A Minibinder Against an XRE-Family Helix-Turn-Helix Domain

Let us begin with the surface that the binder covers. It is a hydrophobic patch, built largely from helices and rimmed by polar and charged side chains, on the XRE-family helix-turn-helix domain of a DNA-binding transcriptional regulator from Cyclobacteriaceae. All the structures and binding effects we will discuss are computed, and none is measured.

Here is the target: MNSKEQFGNKLTELRKGRNLTQVQLAERSGLDRPYISGIEQGKRNVSLEVIAKLAQALEIEIKTFFEE

And here is the starting binder, 94 residues long: SSSSDDDDDSDIVSDAEGYILVIKFILDNDDDDDDDDDDDNLAQLAAAMSQLIQLAKKNKAVKKKLKKIAEELKKNPSDGKLYKVAKSVLKTLS

Predicted starting complex, target first:
């Protein structure tokens, strides 16, 4: 499983753990819902800026995306 | 945030750990054949390094953590790229 797939799976897990839909995460992060869907499917790489926006929207630290 | 709490070092060290892990993520993606990602990866690497440098200038615990990480990376040949990044950050701080 490549790094994009690992990040996307983790994002899905964390989003669902917050009881957020992709639409709700998009609204909170300032990103587009199709963009979030592409990230979660492992189809898109993510920038530091995007990672930071997702962390803020989920109320987590950036390192959480990369921890067990 | 509140002005009454002096334990902010753990939050700053946690942020630094996040940037180190983002750098590792970028470096692990460097082996992909996706041409569009290569230019973005270099810019994102520079951004993550800049953030890490800023934190280390603010807080001695971050610099200390980075030195320990660099020592561990030196022991593992597969971490050579990340070690070079960590060493470059430390050089900028000294």
């Amino acid at each position: 499983m490549n790094s994009k797939e690992q990040f996307g799976n983790k994002l899905t897990e964390l989003r669902k753990g917050r009881n957020l839909t992709q639409v709700q995460l998009a609204e909170r992060s300032g990103l587009d819902r199709p963009y979030i869907s592409g990230i979660e499917q492992g189809k898109r790489n993510v920038s530091l800026e995007v990672i930071a926006k997702l962390a803020q929207a989920l109320e987590i630290e950036i390192k959480t995306f990369f921890e067990e | 945030s509140s002005s009454s709490d002096d334990d902010d070092d753990s939050d700053i060290v946690s942020d630094a750990e996040g940037y180190i892990l983002v750098i590792k993520f970028i470096l692990d993606n460097d082996d992909d054949d996706d041409d569009d990602d290569d230019d973005d990866n270099l810019a994102q690497l520079a951004a993550a390094m800049s953030q890490l440098i800023q934190l280390a200038k603010k807080n001695k615990a971050v610099k200390k953590k980075l030195k320990k990480i660099a020592e561990e990376l030196k022991k593992n040949p597969s971490d050579g790229k990340l070690y070079k990044v960590a060493k470059s950050v430390l050089k900028t701080l000294s």

The binder's first helix lays Y19, L21, V22 and F25 across the patch, which consists of target F7, V46, L48, I51 and F66. At one edge, binder S14 and E17 meet target E61 and K63. At another, binder N29 and the second helix's D37, N41 and Q44 meet the target stretch from N45 to L48. Each design is made from the best so far, which we call the parent, and is compared with it.

We start with D to E at position 40, in the binder's second helix. The thing to know about this substitution is that it is predicted to weaken the interaction greatly. D40 has no regular partner on the target, yet with one more methylene the binder can no longer be placed reliably. The contacts do not explain this, and we keep the starting design.

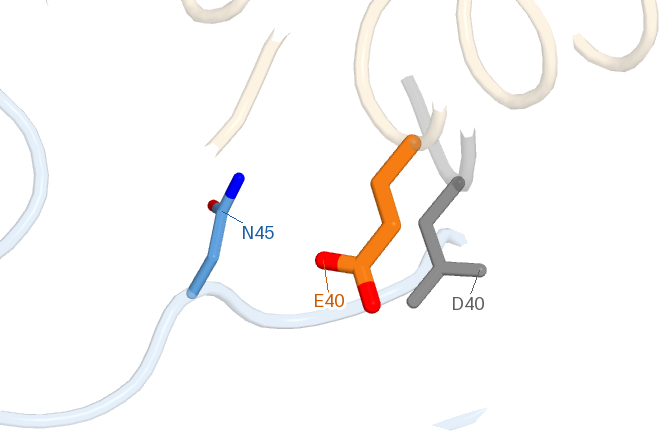
D to E at position 40 near target N45, with the old side chain gray, the new one orange and the target's residues blue. These views use one predicted model apiece and draw its polar contacts as dashes; some don't hold up in repeat predictions, and the text doesn't count them.

S to I at position 2, when compared with the parent, produces looser predicted binding. Neither side chain engages the target from this loop. Elsewhere, binder S14 stops resting against target K63, and binder D11 moves away from the like-charged target E61. Any effect is presumably indirect, and the substitution is dropped.

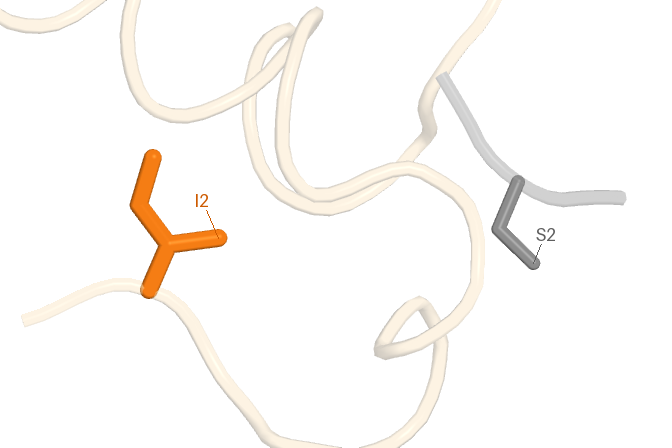
S to I at position 2, with the old binder laid onto the new pose and no target residue close enough to draw.

Next is D to E at position 32, and the model suggests that it leaves affinity higher than before. In the loop following the first helix, D32 only grazes target K4. E32 lies against target N2 and S3 and hydrogen-bonds to both the backbone and the side chain of that serine. The charge is unchanged, so the likely benefit is reach: the longer side chain delivers its carboxylate to the start of a target helix, where backbone NH groups are often free. This design becomes the parent.

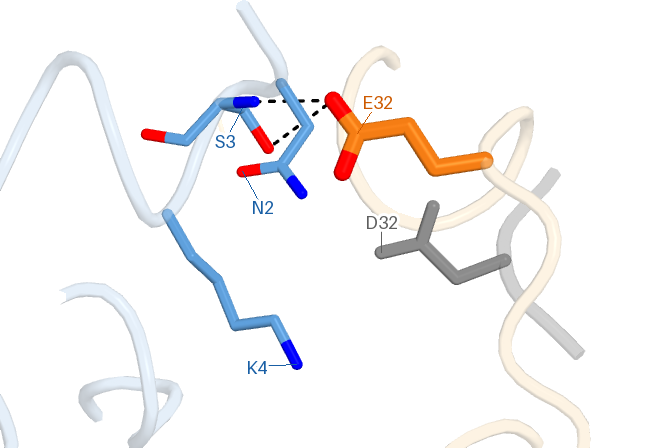
D to E at position 32, beside target N2, S3 and K4.

If we introduce S to L at position 3, F to Q at position 25 and N to Q at position 29, we expect much looser binding. No dependable complex emerges. In the parent, binder S3 is clear of the target, N29 hydrogen-bonds to target N45, and F25 sits against target S3, F7, V46 and F66. Losing that ring is a natural suspect, but this design cannot separate the substitutions, and we set it aside.

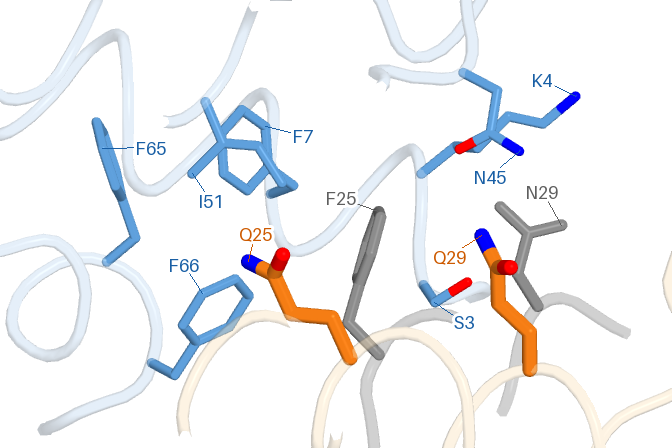
F to Q at position 25 and N to Q at position 29, laid onto the parent's pose near target S3, F7, N45 and F66.

Now take S to L at position 3 alone. The complex is likely far looser than with the parent. The leucine, like the serine, finds no lasting partner, but binder V22 loses target I51, and binder F25 loses target F7 and V46. The hydrophobic center seems to be seated less well, though the contacts do not say why. The parent stays.

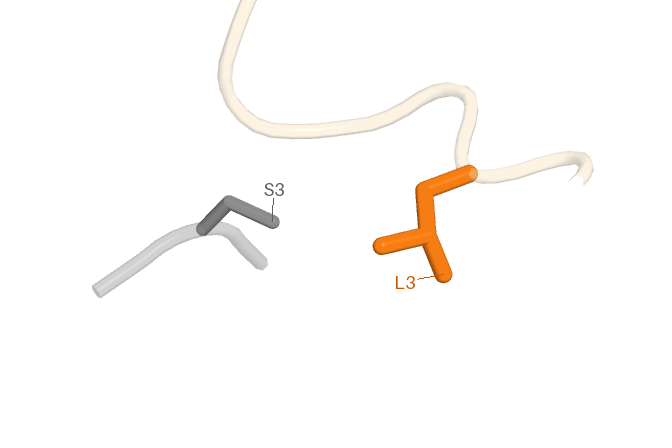
S to L at position 3, with the old binder laid onto the new pose and no target residue within drawing distance.

Carrying S to H at position 14, E to V at position 17 and D to T at position 37, the binder is predicted to attach much less firmly. Its placement becomes uncertain. The substitutions remove the serine that hydrogen-bonds to target E61 and the glutamate that forms a salt bridge with target K63, while D37 has no consistent contact in this parent. Histidine may be too bulky in place of the small serine, but we cannot single it out. None is kept.

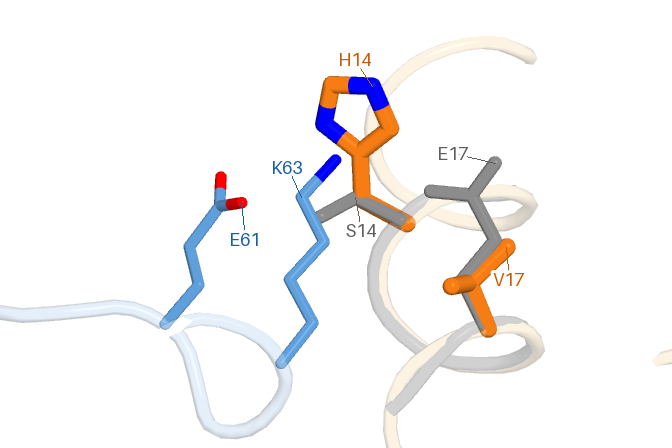
S to H at position 14 and E to V at position 17, laid onto the parent's pose beside target E61 and K63.

Consider S to L at position 3, V to A at position 22 and F to Q at position 25. The thing to know about this combination is that it sharply weakens the predicted interaction. In the parent, V22 covers target L48, I51 and F66, right beside F25. Shrinking one and making the other polar plausibly strips the patch of its cover, and the leucine has already been costly alone. The model settles on no arrangement, and the parent stands.

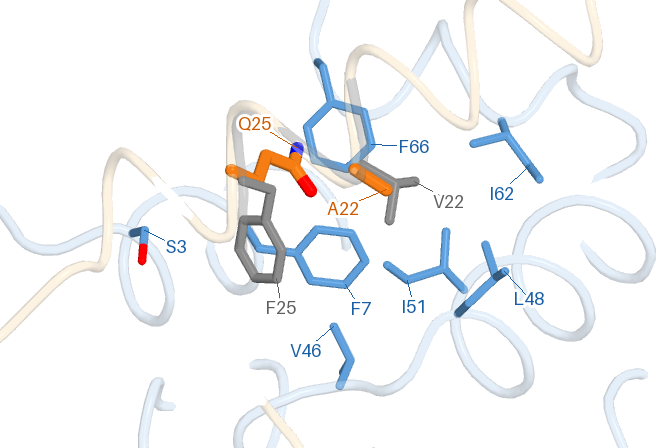
V to A at position 22 and F to Q at position 25, laid onto the parent's pose among target F7, V46, L48, I51 and F66.

D to S at position 37, N to L at position 41 and A to Y at position 48, when compared with the parent, produce far looser computed binding. All lie in the second helix, and no trustworthy pose results. Leucine cannot make the hydrogen bond from binder N41 to target N45, and tyrosine may crowd the spot where binder A48 just brushes target L48. These remain guesses, and the design is discarded.

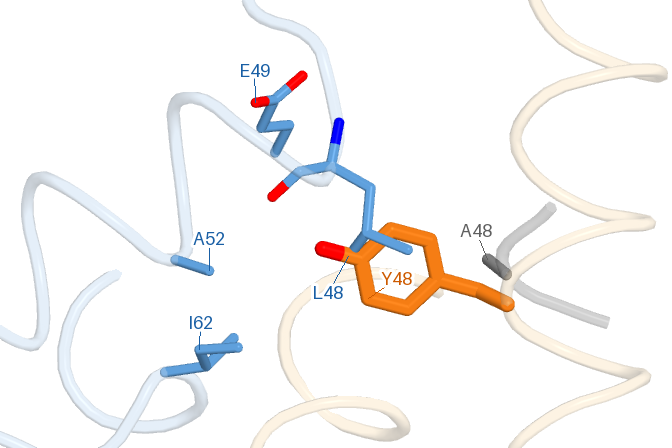
A to Y at position 48, laid onto the parent's pose near target L48, E49, A52 and I62.

With V to A at position 22 by itself, the model suggests affinity much lower than before. Alanine still touches target F66 but gives up L48 and I51. Binder F25 picks up target I51, while binder E32 loses its hold on target S3, hydrogen bonds included. Valine's branched side chain appears to fill space that a methyl group cannot, so we keep it.

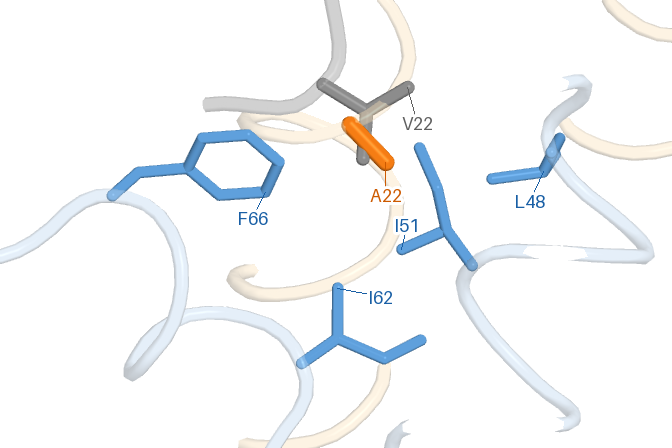
V to A at position 22, facing target L48, I51, I62 and F66.

If we introduce F to E at position 25, D to S at position 34 and Q to F at position 44, we expect much looser binding. The binder has no well-defined position. A carboxylate replaces the ring on the hydrophobic patch, where shedding water would be expensive. Also gone are the side chains behind the salt bridge from binder D34 to target K4 and the hydrogen bond from binder Q44 to the backbone of target L48. Any of these could matter, and we retain the parent.

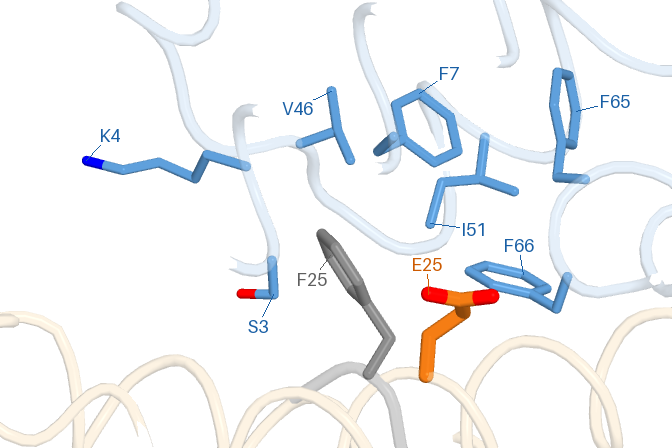
F to E at position 25, laid onto the parent's pose among target S3, F7, V46, I51 and F66.

The complex with a binder bearing L to I at position 45 is likely far looser than with the parent. Neither isomer holds on to the target. However, binder F25 trades target V46 for Q6, binder N29 loses its hydrogen bond to target N45 and leans on S3, and binder E32 leaves target N2. Isoleucine branches close to the backbone and suits helices less well, so it may disturb how the second helix supports the interface. Leucine stays.

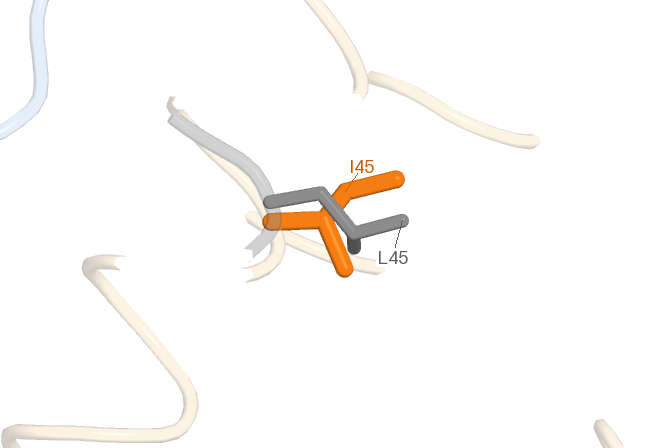
L to I at position 45, with no target residue near enough to show.

Carrying S to I at position 2, now alongside E32, the binder is expected to attach much less firmly. The position again stays clear of the target, and the contacts offer no explanation. We keep the serine.

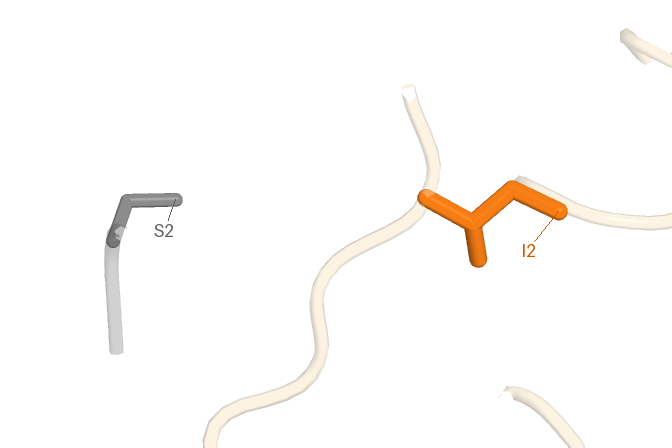
S to I at position 2, with the old binder laid onto the new pose and no target residue nearby to draw.

We come to E to I at position 17, in the first helix. The thing to know about it is that it strengthens the predicted interaction. The salt bridge with target K63 disappears, and isoleucine rests against that lysine instead. Remember that lysine has a long hydrocarbon stem, and that exposed salt bridges compete with water. Covering the stem may be worth more here than pairing the charge. The earlier valine came with other substitutions, so it does not test this idea. This design is our new parent.

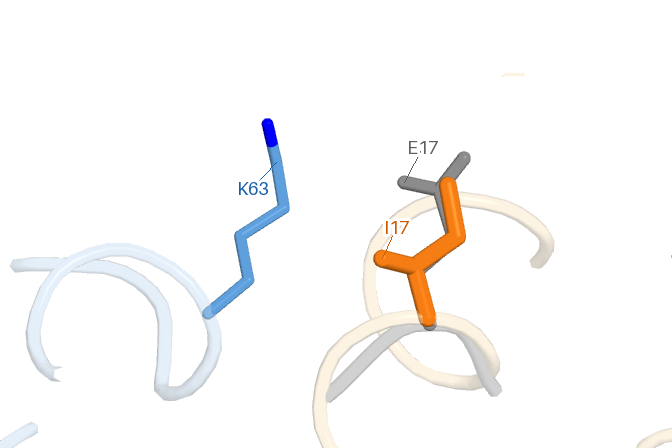
E to I at position 17, beside target K63.

F to Q at position 25, alone and compared with this parent, produces far looser predicted binding. Without the ring against target S3, F7, V46 and F66, the model cannot dock the binder with any certainty. This isolates the substitution, and suggests that a polar amide is a poor replacement for a broad aromatic face. F25 stays.

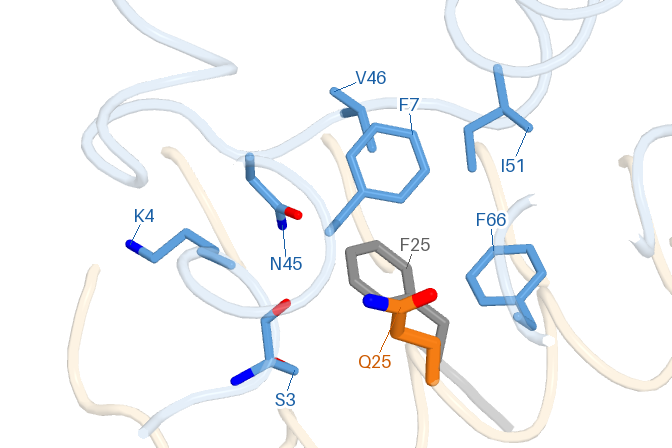
F to Q at position 25, laid onto the parent's pose among target S3, F7, V46, I51 and F66.

Now we combine S to L at position 3, D to K at position 11 and N to Q at position 29. The model suggests that they leave affinity higher than before. D11 sits near target E61, and K11 removes that like-charge pairing without forming a lasting contact of its own. N29 hydrogen-bonds to target S3 and N45 in this parent; Q29 keeps the bond to N45 and simply lies against S3. Binder L3 remains off the target. Relief of repulsion is plausible, but no substitution can claim the credit alone. All three enter the parent, including the leucine that was costly in an earlier background.

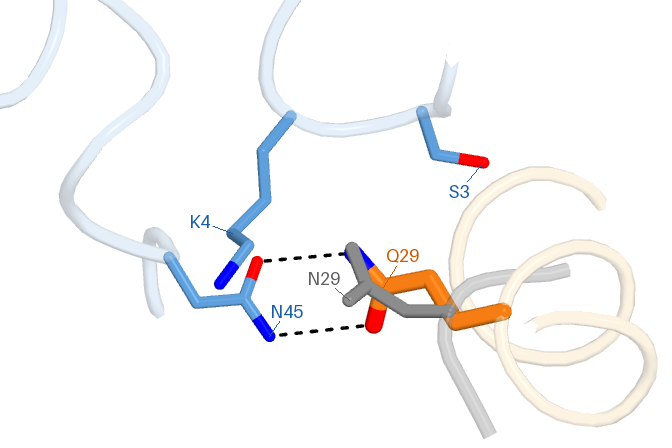
N to Q at position 29, beside target S3, K4 and N45.

If we introduce S to L at position 78, we expect much looser binding. This loop residue is away from the target before and after. Binder Q29 still touches target N45 but loses its hydrogen bond, and binder F25 gains target I51. The lost bond may contribute, though its link to position 78 is unclear. The parent is unchanged.

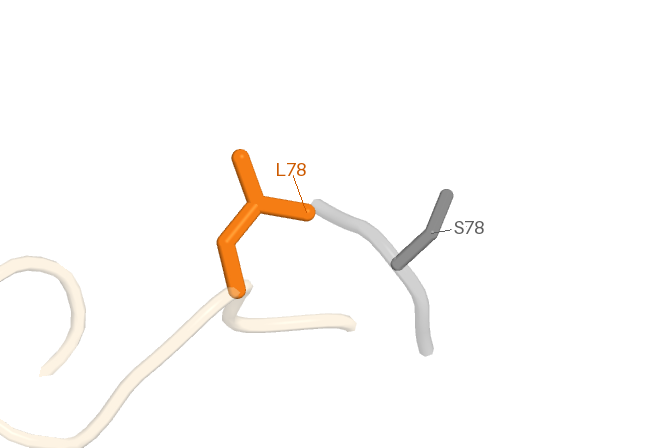
S to L at position 78, with the old binder laid onto the new pose and no target residue close enough to appear.

The complex bearing L to I at position 45 is likely far looser than with the current parent. Once more the changes are elsewhere: the hydrogen bond from binder Q29 to target N45 and the salt bridge from binder D34 to target K4 both break. Q29 now merely touches K4 and N45, and binder F25 reaches target I51. In both backgrounds position 29 loses the same bond, which supports an indirect structural role for the leucine we keep.

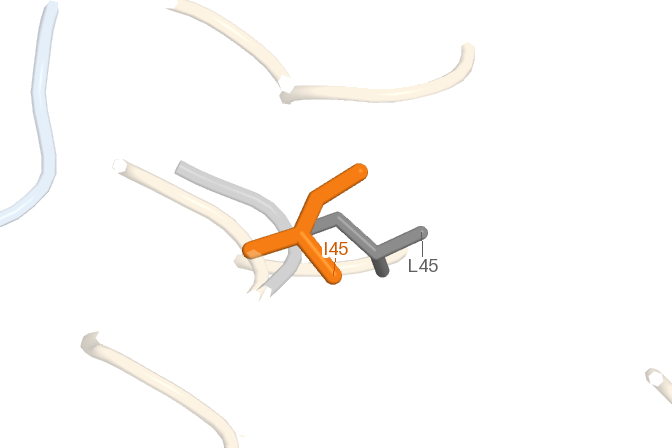
L to I at position 45, with no target residue in drawing range.

Carrying V to A at position 22, this version of the binder is predicted to attach much less firmly. Alanine touches target I51 and F66 but loses L48, and the binder shifts. Its Y19 meets target I62 and its I26 meets target S47 and L48, while its E32 loses target N2 and the hydrogen bonds to S3. Valine seems to help hold the binder where E32 can reach its partners, and it stays.

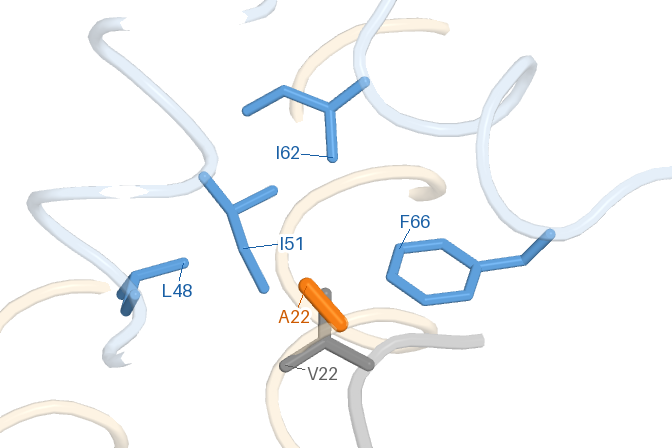
V to A at position 22, near target L48, I51, I62 and F66.

We also try F to Q at position 25 on this parent. The thing to know is that it greatly weakens the predicted interaction. With the ring gone from target S3, F7, V46 and F66, there is again no reliable pose. The gains around the rim evidently cannot make up for it, and phenylalanine is retained.

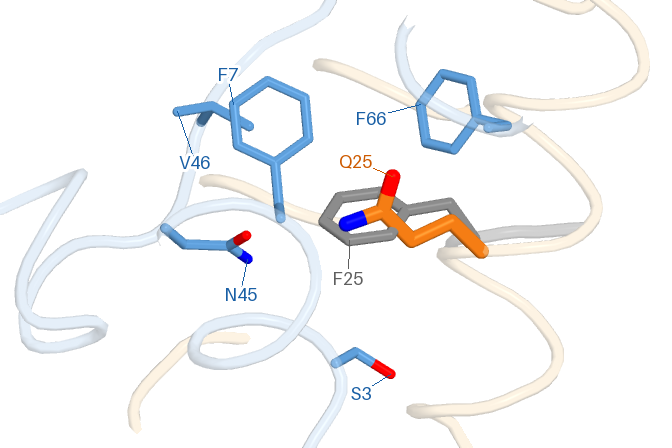
F to Q at position 25, laid onto the parent's pose near target S3, F7, N45, V46 and F66.

The best design overall therefore carries L3, K11, I17, Q29 and E32. It is predicted to bind far better than the starting binder, with a confidently modelled interface.

Its sequence is: SSLSDDDDDSKIVSDAIGYILVIKFILDQDDEDDDDDDDDNLAQLAAAMSQLIQLAKKNKAVKKKLKKIAEELKKNPSDGKLYKVAKSVLKTLS

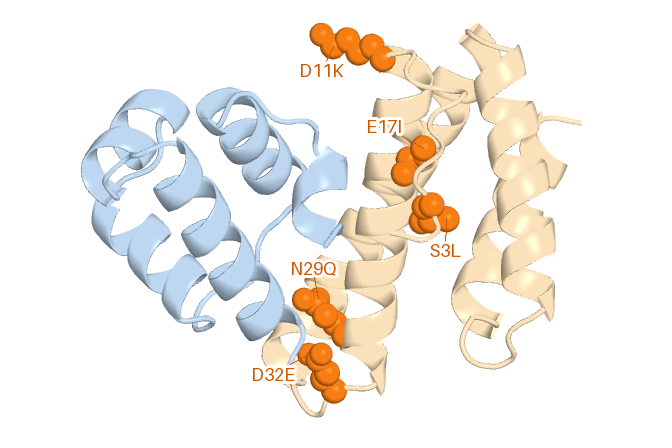
The whole final complex, with the target pale blue, the binder pale orange and the side chains that differ from the start as orange spheres.

So what does this target want? The predictions favor a well-filled hydrophobic center: an aromatic ring at binder position 25 against target F7, V46 and F66, and a side chain with valine's bulk at 22 against target L48, I51 and F66. Binder Y19 and L21 flank them, though neither is varied here.

At the rim, they favor a glutamate at binder position 32, long enough to hydrogen-bond to target S3, and an isoleucine at 17 against target K63. The best design also keeps an amide at 29 for target N45, aspartates at 34 and 37 for target K4, serine at 14 for target E61 and glutamine at 44 for the backbone of target L48, and it has no acid at 11. These features are never tested singly, so hold them more loosely.

The predictions argue against a polar side chain at binder position 25 or a smaller one at 22. They also warn against assuming that a position off the interface is free to change: isoleucine at 2 or 45, glutamate at 40 and leucine at 78 all lower predicted binding, although the residues they replace have no lasting contact with the target.